What a nanobody needs to hold a Rieske (2Fe-2S) protein

The target is a Rieske (2Fe-2S) protein from Bacteroidia, and the binder is a nanobody. Numbering runs straight along each chain as shown.

Target: MKKIAICTTEECQSLGKKEVTIEGQPILIIYSDGKYYAIDSLCPHAKTRLISGRIEDETLTCANHGICFDLSDGAIRLDKIDEDLLEQLDVDNLPFGSLKIYPLTIENGMIMIEI
Starting nanobody: QVQLQESGGGLVQAGGSLRLSCAVSGSTSNISIVGWYRQAPGKQREFVASIRSNGSTSYRDSVKGRFTISRDNAKNTVYLQMNSLKPEDTAVYYCNAQPKNTYPSPGPNLYWGQGTQVTVSS

The structures and the changes in binding described here are all computed by a model; none has been measured.

The first design carries S50G and P104T. Binder Ser50, in CDR2, only grazes target Asp79, and binder Pro104, in CDR3, has no lasting contact with the target. Where does this design land relative to the starting nanobody, the best design so far?

Prediction: Far below it. The model no longer finds a placement it trusts. Glycine removes a small polar side chain and threonine replaces a rigid proline, but the contacts at stake are too slight to explain so large a fall. The starting nanobody stays.

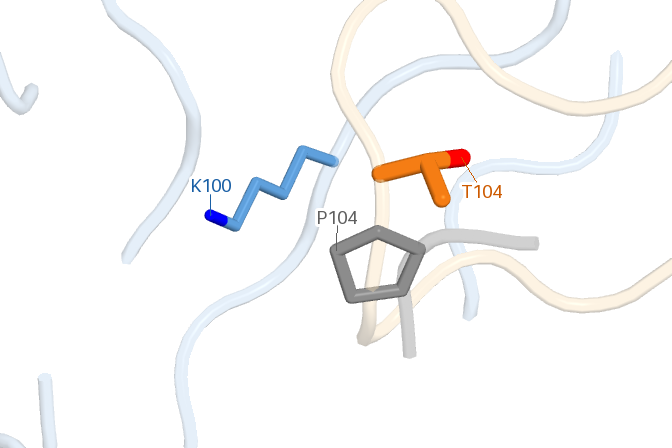
Close-up of P104T, with the old side chain gray, the new one orange and the target's Lys100 blue. In every panel, a dashed line is a polar contact in that particular model; the text goes by what most predictions agree on, which may be fewer bonds.

Next come S58Y in CDR2 and N96W in CDR3. Binder Ser58 lightly touches target Arg77 and Asp79, and binder Asn96 lightly touches target Leu78. Is this design predicted to strengthen or weaken binding to the target?

Prediction: To weaken it, by a large margin. Again no reliable placement emerges. Both changes put a bulky aromatic ring where a small polar side chain sat, so crowding is a plausible cause, though the two are not separated. The starting nanobody is kept.

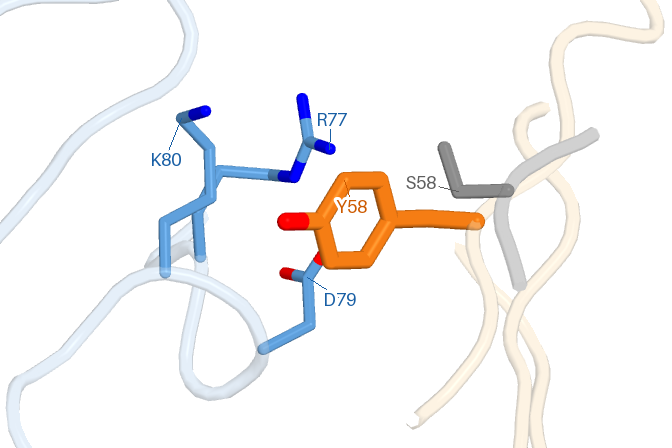
Close-up of S58Y with the target's Arg77, Asp79 and Lys80.

Now N96G and P104L, both in CDR3. Binder Asn96 has its light touch on target Leu78, and Pro104 still has no steady partner. Is the pair deleterious to binding of the target?

Prediction: Yes, strongly deleterious. The model cannot settle how this design sits. Glycine may loosen the loop, but the old contacts do not account for the size of the loss. The best design so far is unchanged.

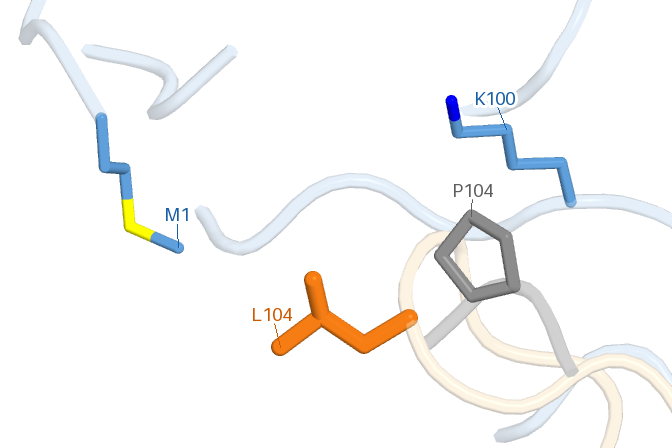
Close-up of P104L, laid onto the earlier design's pose, with the target's Met1 and Lys100.

The next design has S32T in CDR1 and T102R in CDR3. Binder Ser32 hydrogen-bonds to target Asp73, and binder Thr102 packs against the same aspartate. Where does it land relative to the best design so far?

Prediction: Far below it. No dependable pose is left to read. Arginine's charge might seem welcome beside an aspartate, but its length may not suit a spot filled by a small threonine. S32T could also contribute. The starting nanobody remains the reference.

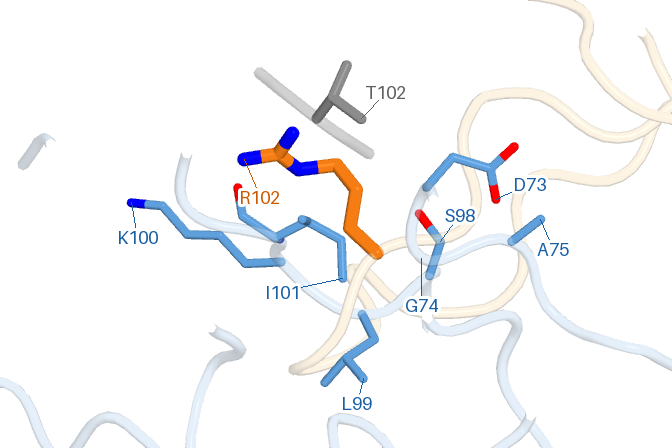
Close-up of T102R, laid onto the earlier design's pose, with the target's Asp73 to Ala75 and Ser98 to Ile101.

N101Q and P104E follow in CDR3. Binder Asn101 is busy: its backbone hydrogen-bonds with the backbone of target Asp73 and Ile101, its side chain hydrogen-bonds to Ser98, including that residue's backbone, and it packs on Ser98, Leu99 and Lys100. Pro104 has no steady contact. Is this design predicted to strengthen or weaken binding?

Prediction: To weaken it, plainly. The model offers no pose to trust. Glutamine keeps asparagine's amide but is longer, so it may not fit the same close contacts; P104E may share the blame. The design is not carried forward.

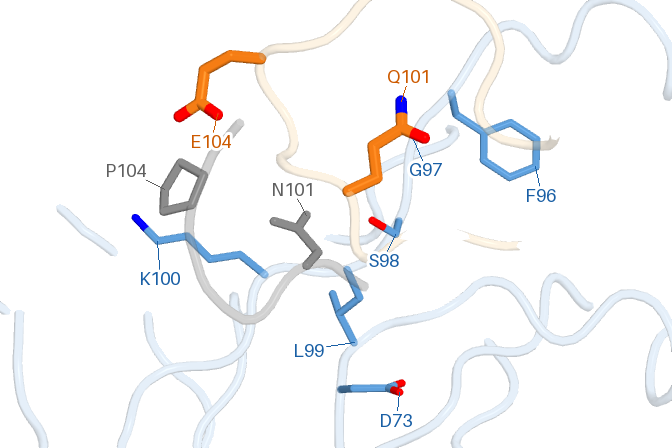
Close-up of N101Q and P104E, laid onto the earlier design's pose, with the target's Asp73 and Phe96 to Lys100.

Here S32Y joins N101I. Binder Ser32 still hydrogen-bonds to target Asp73, and Asn101 still holds the Ser98 to Ile101 stretch and Asp73. Is the pair deleterious to binding of the target?

Prediction: Yes, plainly deleterious. The predicted placement is again unreliable. Isoleucine cannot make asparagine's side-chain hydrogen bonds, a likely cost, while tyrosine is much larger than serine. Which matters more is unknown. The starting nanobody stays.

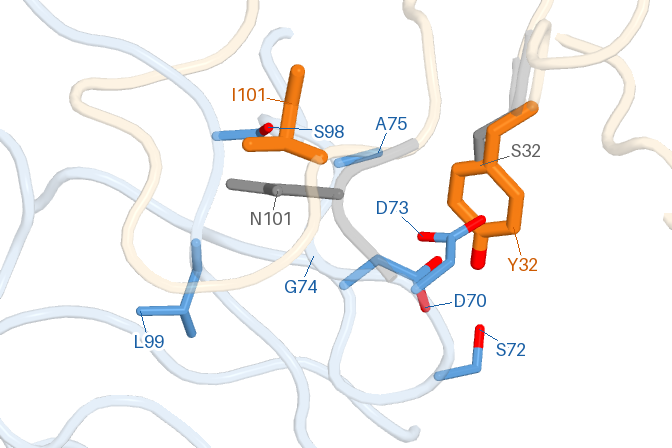
Close-up of N101I and S32Y, laid onto the earlier design's pose, with the target's Asp70, Ser72 to Ala75, Ser98 and Leu99.

R52H in CDR2 is paired with N109T in CDR3. Binder Arg52 forms salt bridges with target Glu58 and Asp70 and hydrogen-bonds to Ser72, but lies near the like-charged Arg77. Binder Asn109 has no steady contact. Where does this design land relative to the best design so far?

Prediction: Far above it. His52 keeps a hydrogen bond to Asp70, and Thr109 packs on target Leu94. Nearby, binder Ser50 packs on Asp79, Ser58 hydrogen-bonds to Lys80, and Gln98 hydrogen-bonds to the backbone of Leu78. Less crowding of positive charge near Arg77 may help, but the two changes are not separated. Both are carried forward.

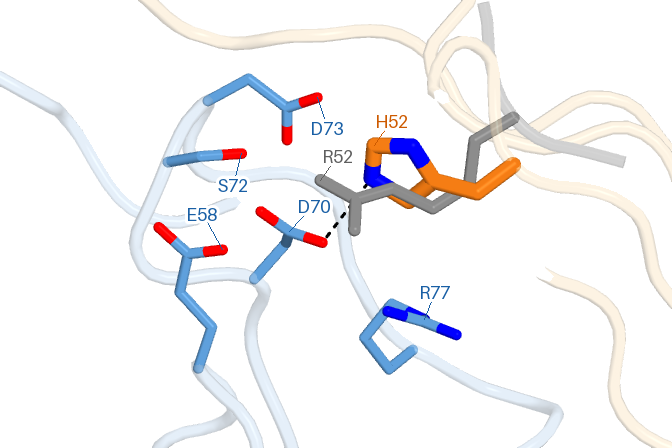
Close-up of R52H with the target's Glu58, Asp70, Ser72, Asp73 and Arg77.

On that new background come Y103F and L110D in CDR3. Binder Tyr103 packs on target Met1, Lys100, Tyr102 and Ile115, and its backbone hydrogen-bonds with that of Ile101. Binder Leu110 packs on target Leu78 and Leu94. Is this design predicted to strengthen or weaken binding?

Prediction: To weaken it, by a large margin. No trustworthy pose survives. L110D sets a negative charge against two greasy leucines, a likely penalty, though Y103F may add to it. The best design so far stands.

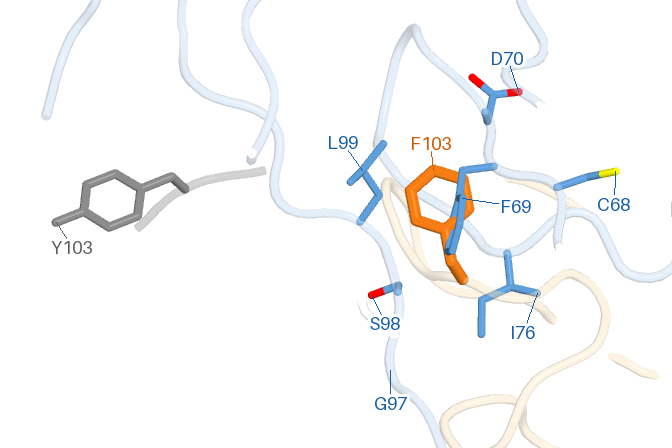
Close-up of Y103F, laid onto the earlier design's pose, with the target's Cys68 to Asp70, Ile76 and Gly97 to Leu99.

P99T and T109N are the next changes, both in CDR3; the second restores the original asparagine. Binder Pro99 lightly touches target Ala75, and Thr109 packs on Leu94. Is the pair deleterious to binding of the target?

Prediction: No; it is plainly advantageous. Yet Thr99 has no steady contact and Asn109 only brushes Ser98. Elsewhere, His52 gains a hydrogen bond to Asp73, while Tyr37 loses one to the backbone of Asp79. These mixed shifts do not explain the gain. Both changes are carried forward.

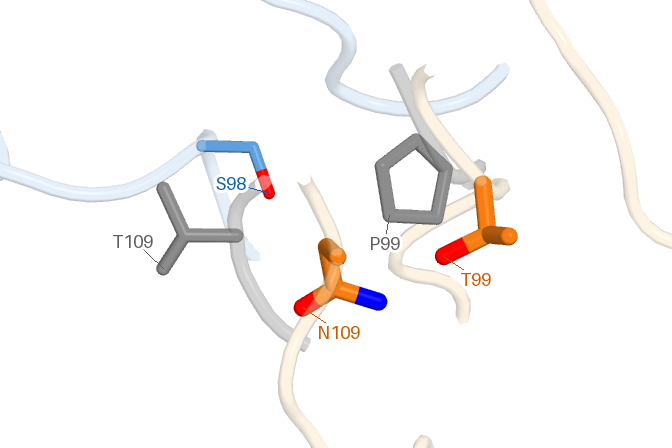
Close-up of T109N and P99T, with the old binder laid onto the new pose, showing the target's Ser98.

Now S53D in CDR2 meets Q98E in CDR3. Binder Ser53 has no steady contact. Binder Gln98 packs on target Ala75 and Ile76 and hydrogen-bonds to the backbone of Ile76. Where does this design land relative to the best design so far?

Prediction: Far below it. The model loses its grip on the pose. Both changes add negative charge facing a target surface that already holds several acids, so repulsion is a reasonable inference. The best design so far is kept.

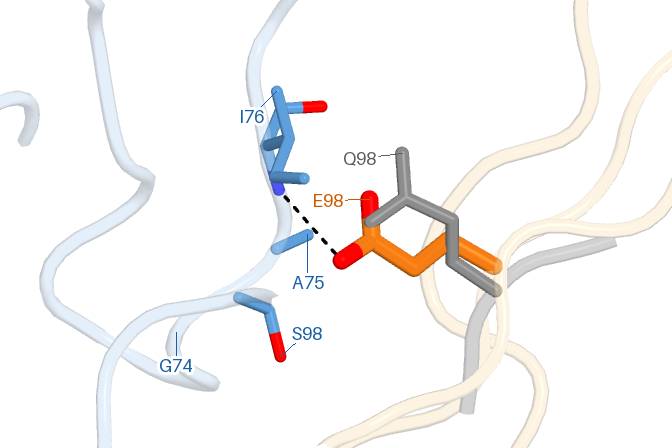
Close-up of Q98E with the target's Gly74, Ala75, Ile76 and Ser98.

H52R brings back the original arginine, alongside T102V in CDR3. Binder His52 hydrogen-bonds to target Asp70 and Asp73, and binder Thr102 packs on Pro103. Is this design predicted to strengthen or weaken binding?

Prediction: Neither; it stays about the same. Arg52 now lies against the like-charged Arg77, while Val102 packs on Ile101 as well as Pro103. The added greasy contact may offset a cost at position 52. The best design so far is not replaced.

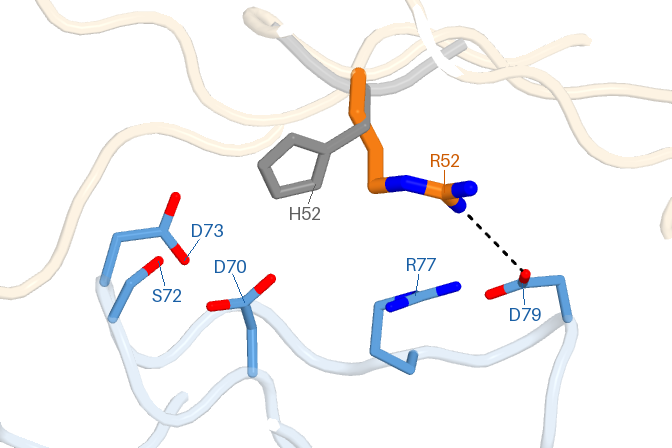
Close-up of H52R with the target's Asp70, Ser72, Asp73, Arg77 and Asp79.

H52R returns with P106G in CDR3. His52 has the same two aspartate partners, and binder Pro106 has no steady contact. Is the pair deleterious to binding of the target?

Prediction: Yes, plainly deleterious. Arg52 forms a salt bridge with target Asp70 but again crowds Arg77; Gly106 touches nothing steadily, and Asn109 gains a hydrogen bond to Ser98. Glycine's extra flexibility may be a cost, but the contacts do not settle it. Neither change is kept.

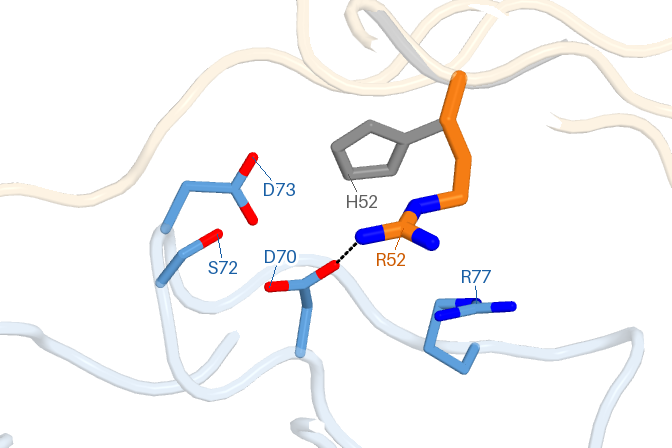
Close-up of H52R with the target's Asp70, Ser72, Asp73 and Arg77.

Y103V and P104F are neighbours in CDR3. Binder Tyr103 has its broad contacts with target Met1, Lys100, Tyr102 and Ile115, plus the backbone bond with Ile101; Pro104 now packs on Met1. Where does this design land relative to the best design so far?

Prediction: Below it, plainly. Val103 reaches only Met1 and Pro103, and the backbone bond is gone. Phe104 packs on Pro103, where Thr102 no longer does. Valine is smaller and lacks the ring, so it probably covers too little. The best design so far stays.

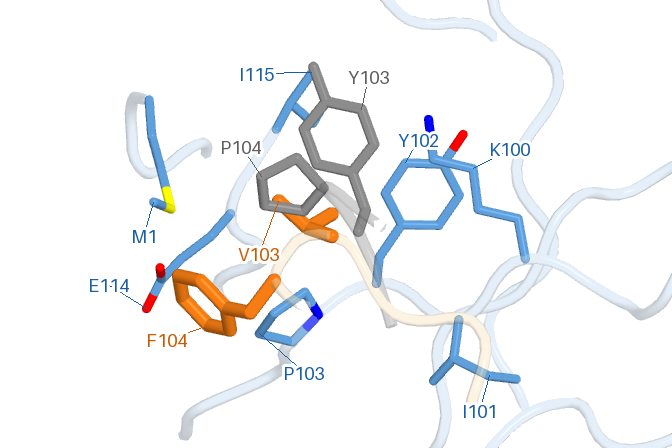
Close-up of Y103V and P104F with the target's Met1, Lys100 to Pro103, Glu114 and Ile115.

H52R appears once more, now with P104G. His52 hydrogen-bonds to target Asp70 and Asp73, and Pro104 packs on Met1. Is this design predicted to strengthen or weaken binding?

Prediction: To weaken it, by a large margin. Arg52 recovers salt bridges with Glu58 and Asp70 and a hydrogen bond to Ser72, still near Arg77. Gly104 merely grazes Lys100, and Ser58 loses a hydrogen bond to Asp79. Extra charge pairing evidently does not rescue the pair; flexibility at Gly104 may hurt. The design is set aside.

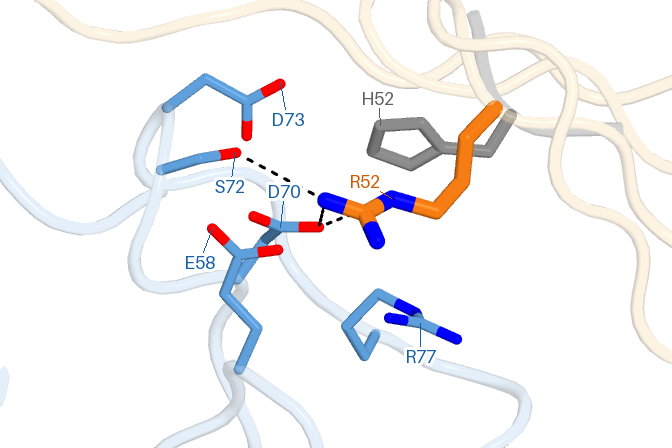
Close-up of H52R with the target's Glu58, Asp70, Ser72, Asp73 and Arg77.

T28I in CDR1 is joined by L110N in CDR3. Binder Thr28 has no steady contact, and binder Leu110 only lightly touches target Ile76 and Leu94. Is the pair deleterious to binding of the target?

Prediction: No; it is plainly advantageous. Ile28 still touches nothing steadily. Asn110 hydrogen-bonds to the backbone of target Val91 and packs on Leu94, while Tyr37 regains its bond to the backbone of Asp79 and packs on Leu86. An uncharged polar group at 110 may suit this edge, though T28I is not ruled out. Both changes are carried forward.

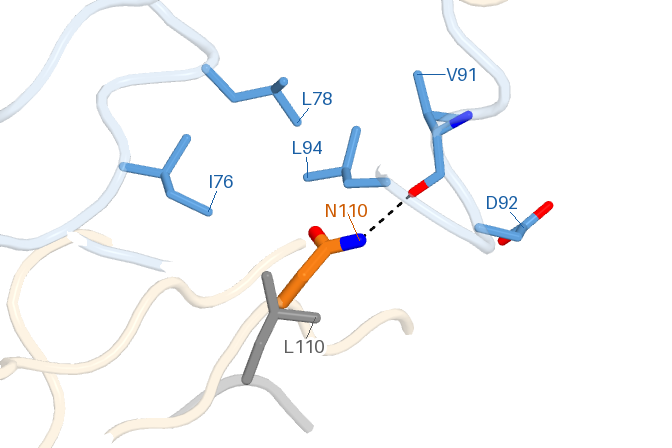
Close-up of L110N with the target's Ile76, Leu78, Val91, Asp92 and Leu94.

S58Y is tried again, this time with P104L. Binder Ser58 hydrogen-bonds to target Lys80, and Pro104 has no steady contact. Where does this design land relative to the best design so far?

Prediction: Below it, plainly. Tyr58 packs on Asp79 and Lys80 but loses the hydrogen bond; Leu104 finds no steady partner. Tyrosine's bulk may be a poor trade for a small polar serine here, though P104L is not excluded. The best design so far stays.

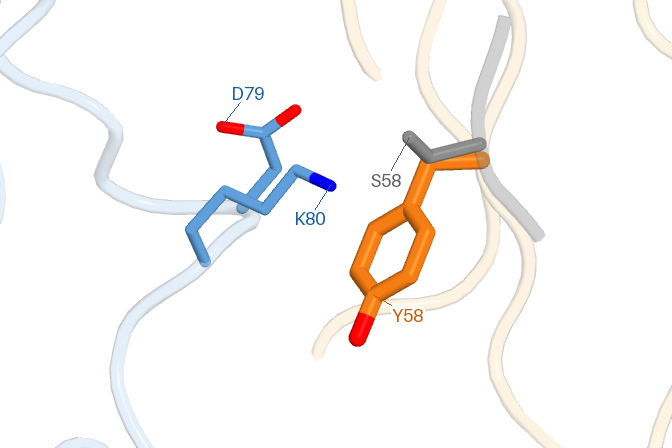
Close-up of S58Y with the target's Asp79 and Lys80.

The overall best is therefore the design that gained T28I and L110N, on top of R52H and P99T, with position 109 back to asparagine. It is predicted to bind far better than the starting nanobody.

Final nanobody: QVQLQESGGGLVQAGGSLRLSCAVSGSISNISIVGWYRQAPGKQREFVASIHSNGSTSYRDSVKGRFTISRDNAKNTVYLQMNSLKPEDTAVYYCNAQTKNTYPSPGPNNYWGQGTQVTVSS

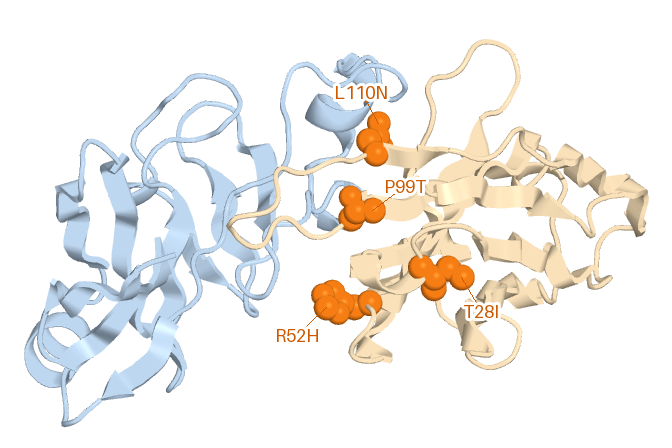
The whole final complex, target pale blue and binder pale orange, with the side chains that differ from the start as orange spheres.

What does this target want from a binder? The predictions favor a small polar residue at 32, facing target Asp73, and asparagine at 101, which holds Asp73 and the Ser98 to Ile101 stretch; both replacements tried at each came in weaker designs, always with a partner change. They favor serine at 58 over tyrosine, and tyrosine at 103 over phenylalanine or valine, with the same caution. At 110, asparagine belongs to a better design and aspartate to a much worse one, which suggests avoiding negative charge there, as at 98.

At 52, histidine arrived with a large gain, but arginine with T102V did equally well, so histidine is favored, not required. Proline at 104 is best left alone: every replacement came in a weaker design, though none was tested by itself. In the final model, binder Arg45 and Arg60 pair with target Asp92 and Glu83, while Tyr37, Phe47 and Trp112 supply aromatic packing. Those five were never changed, so keeping them is prudent rather than proven.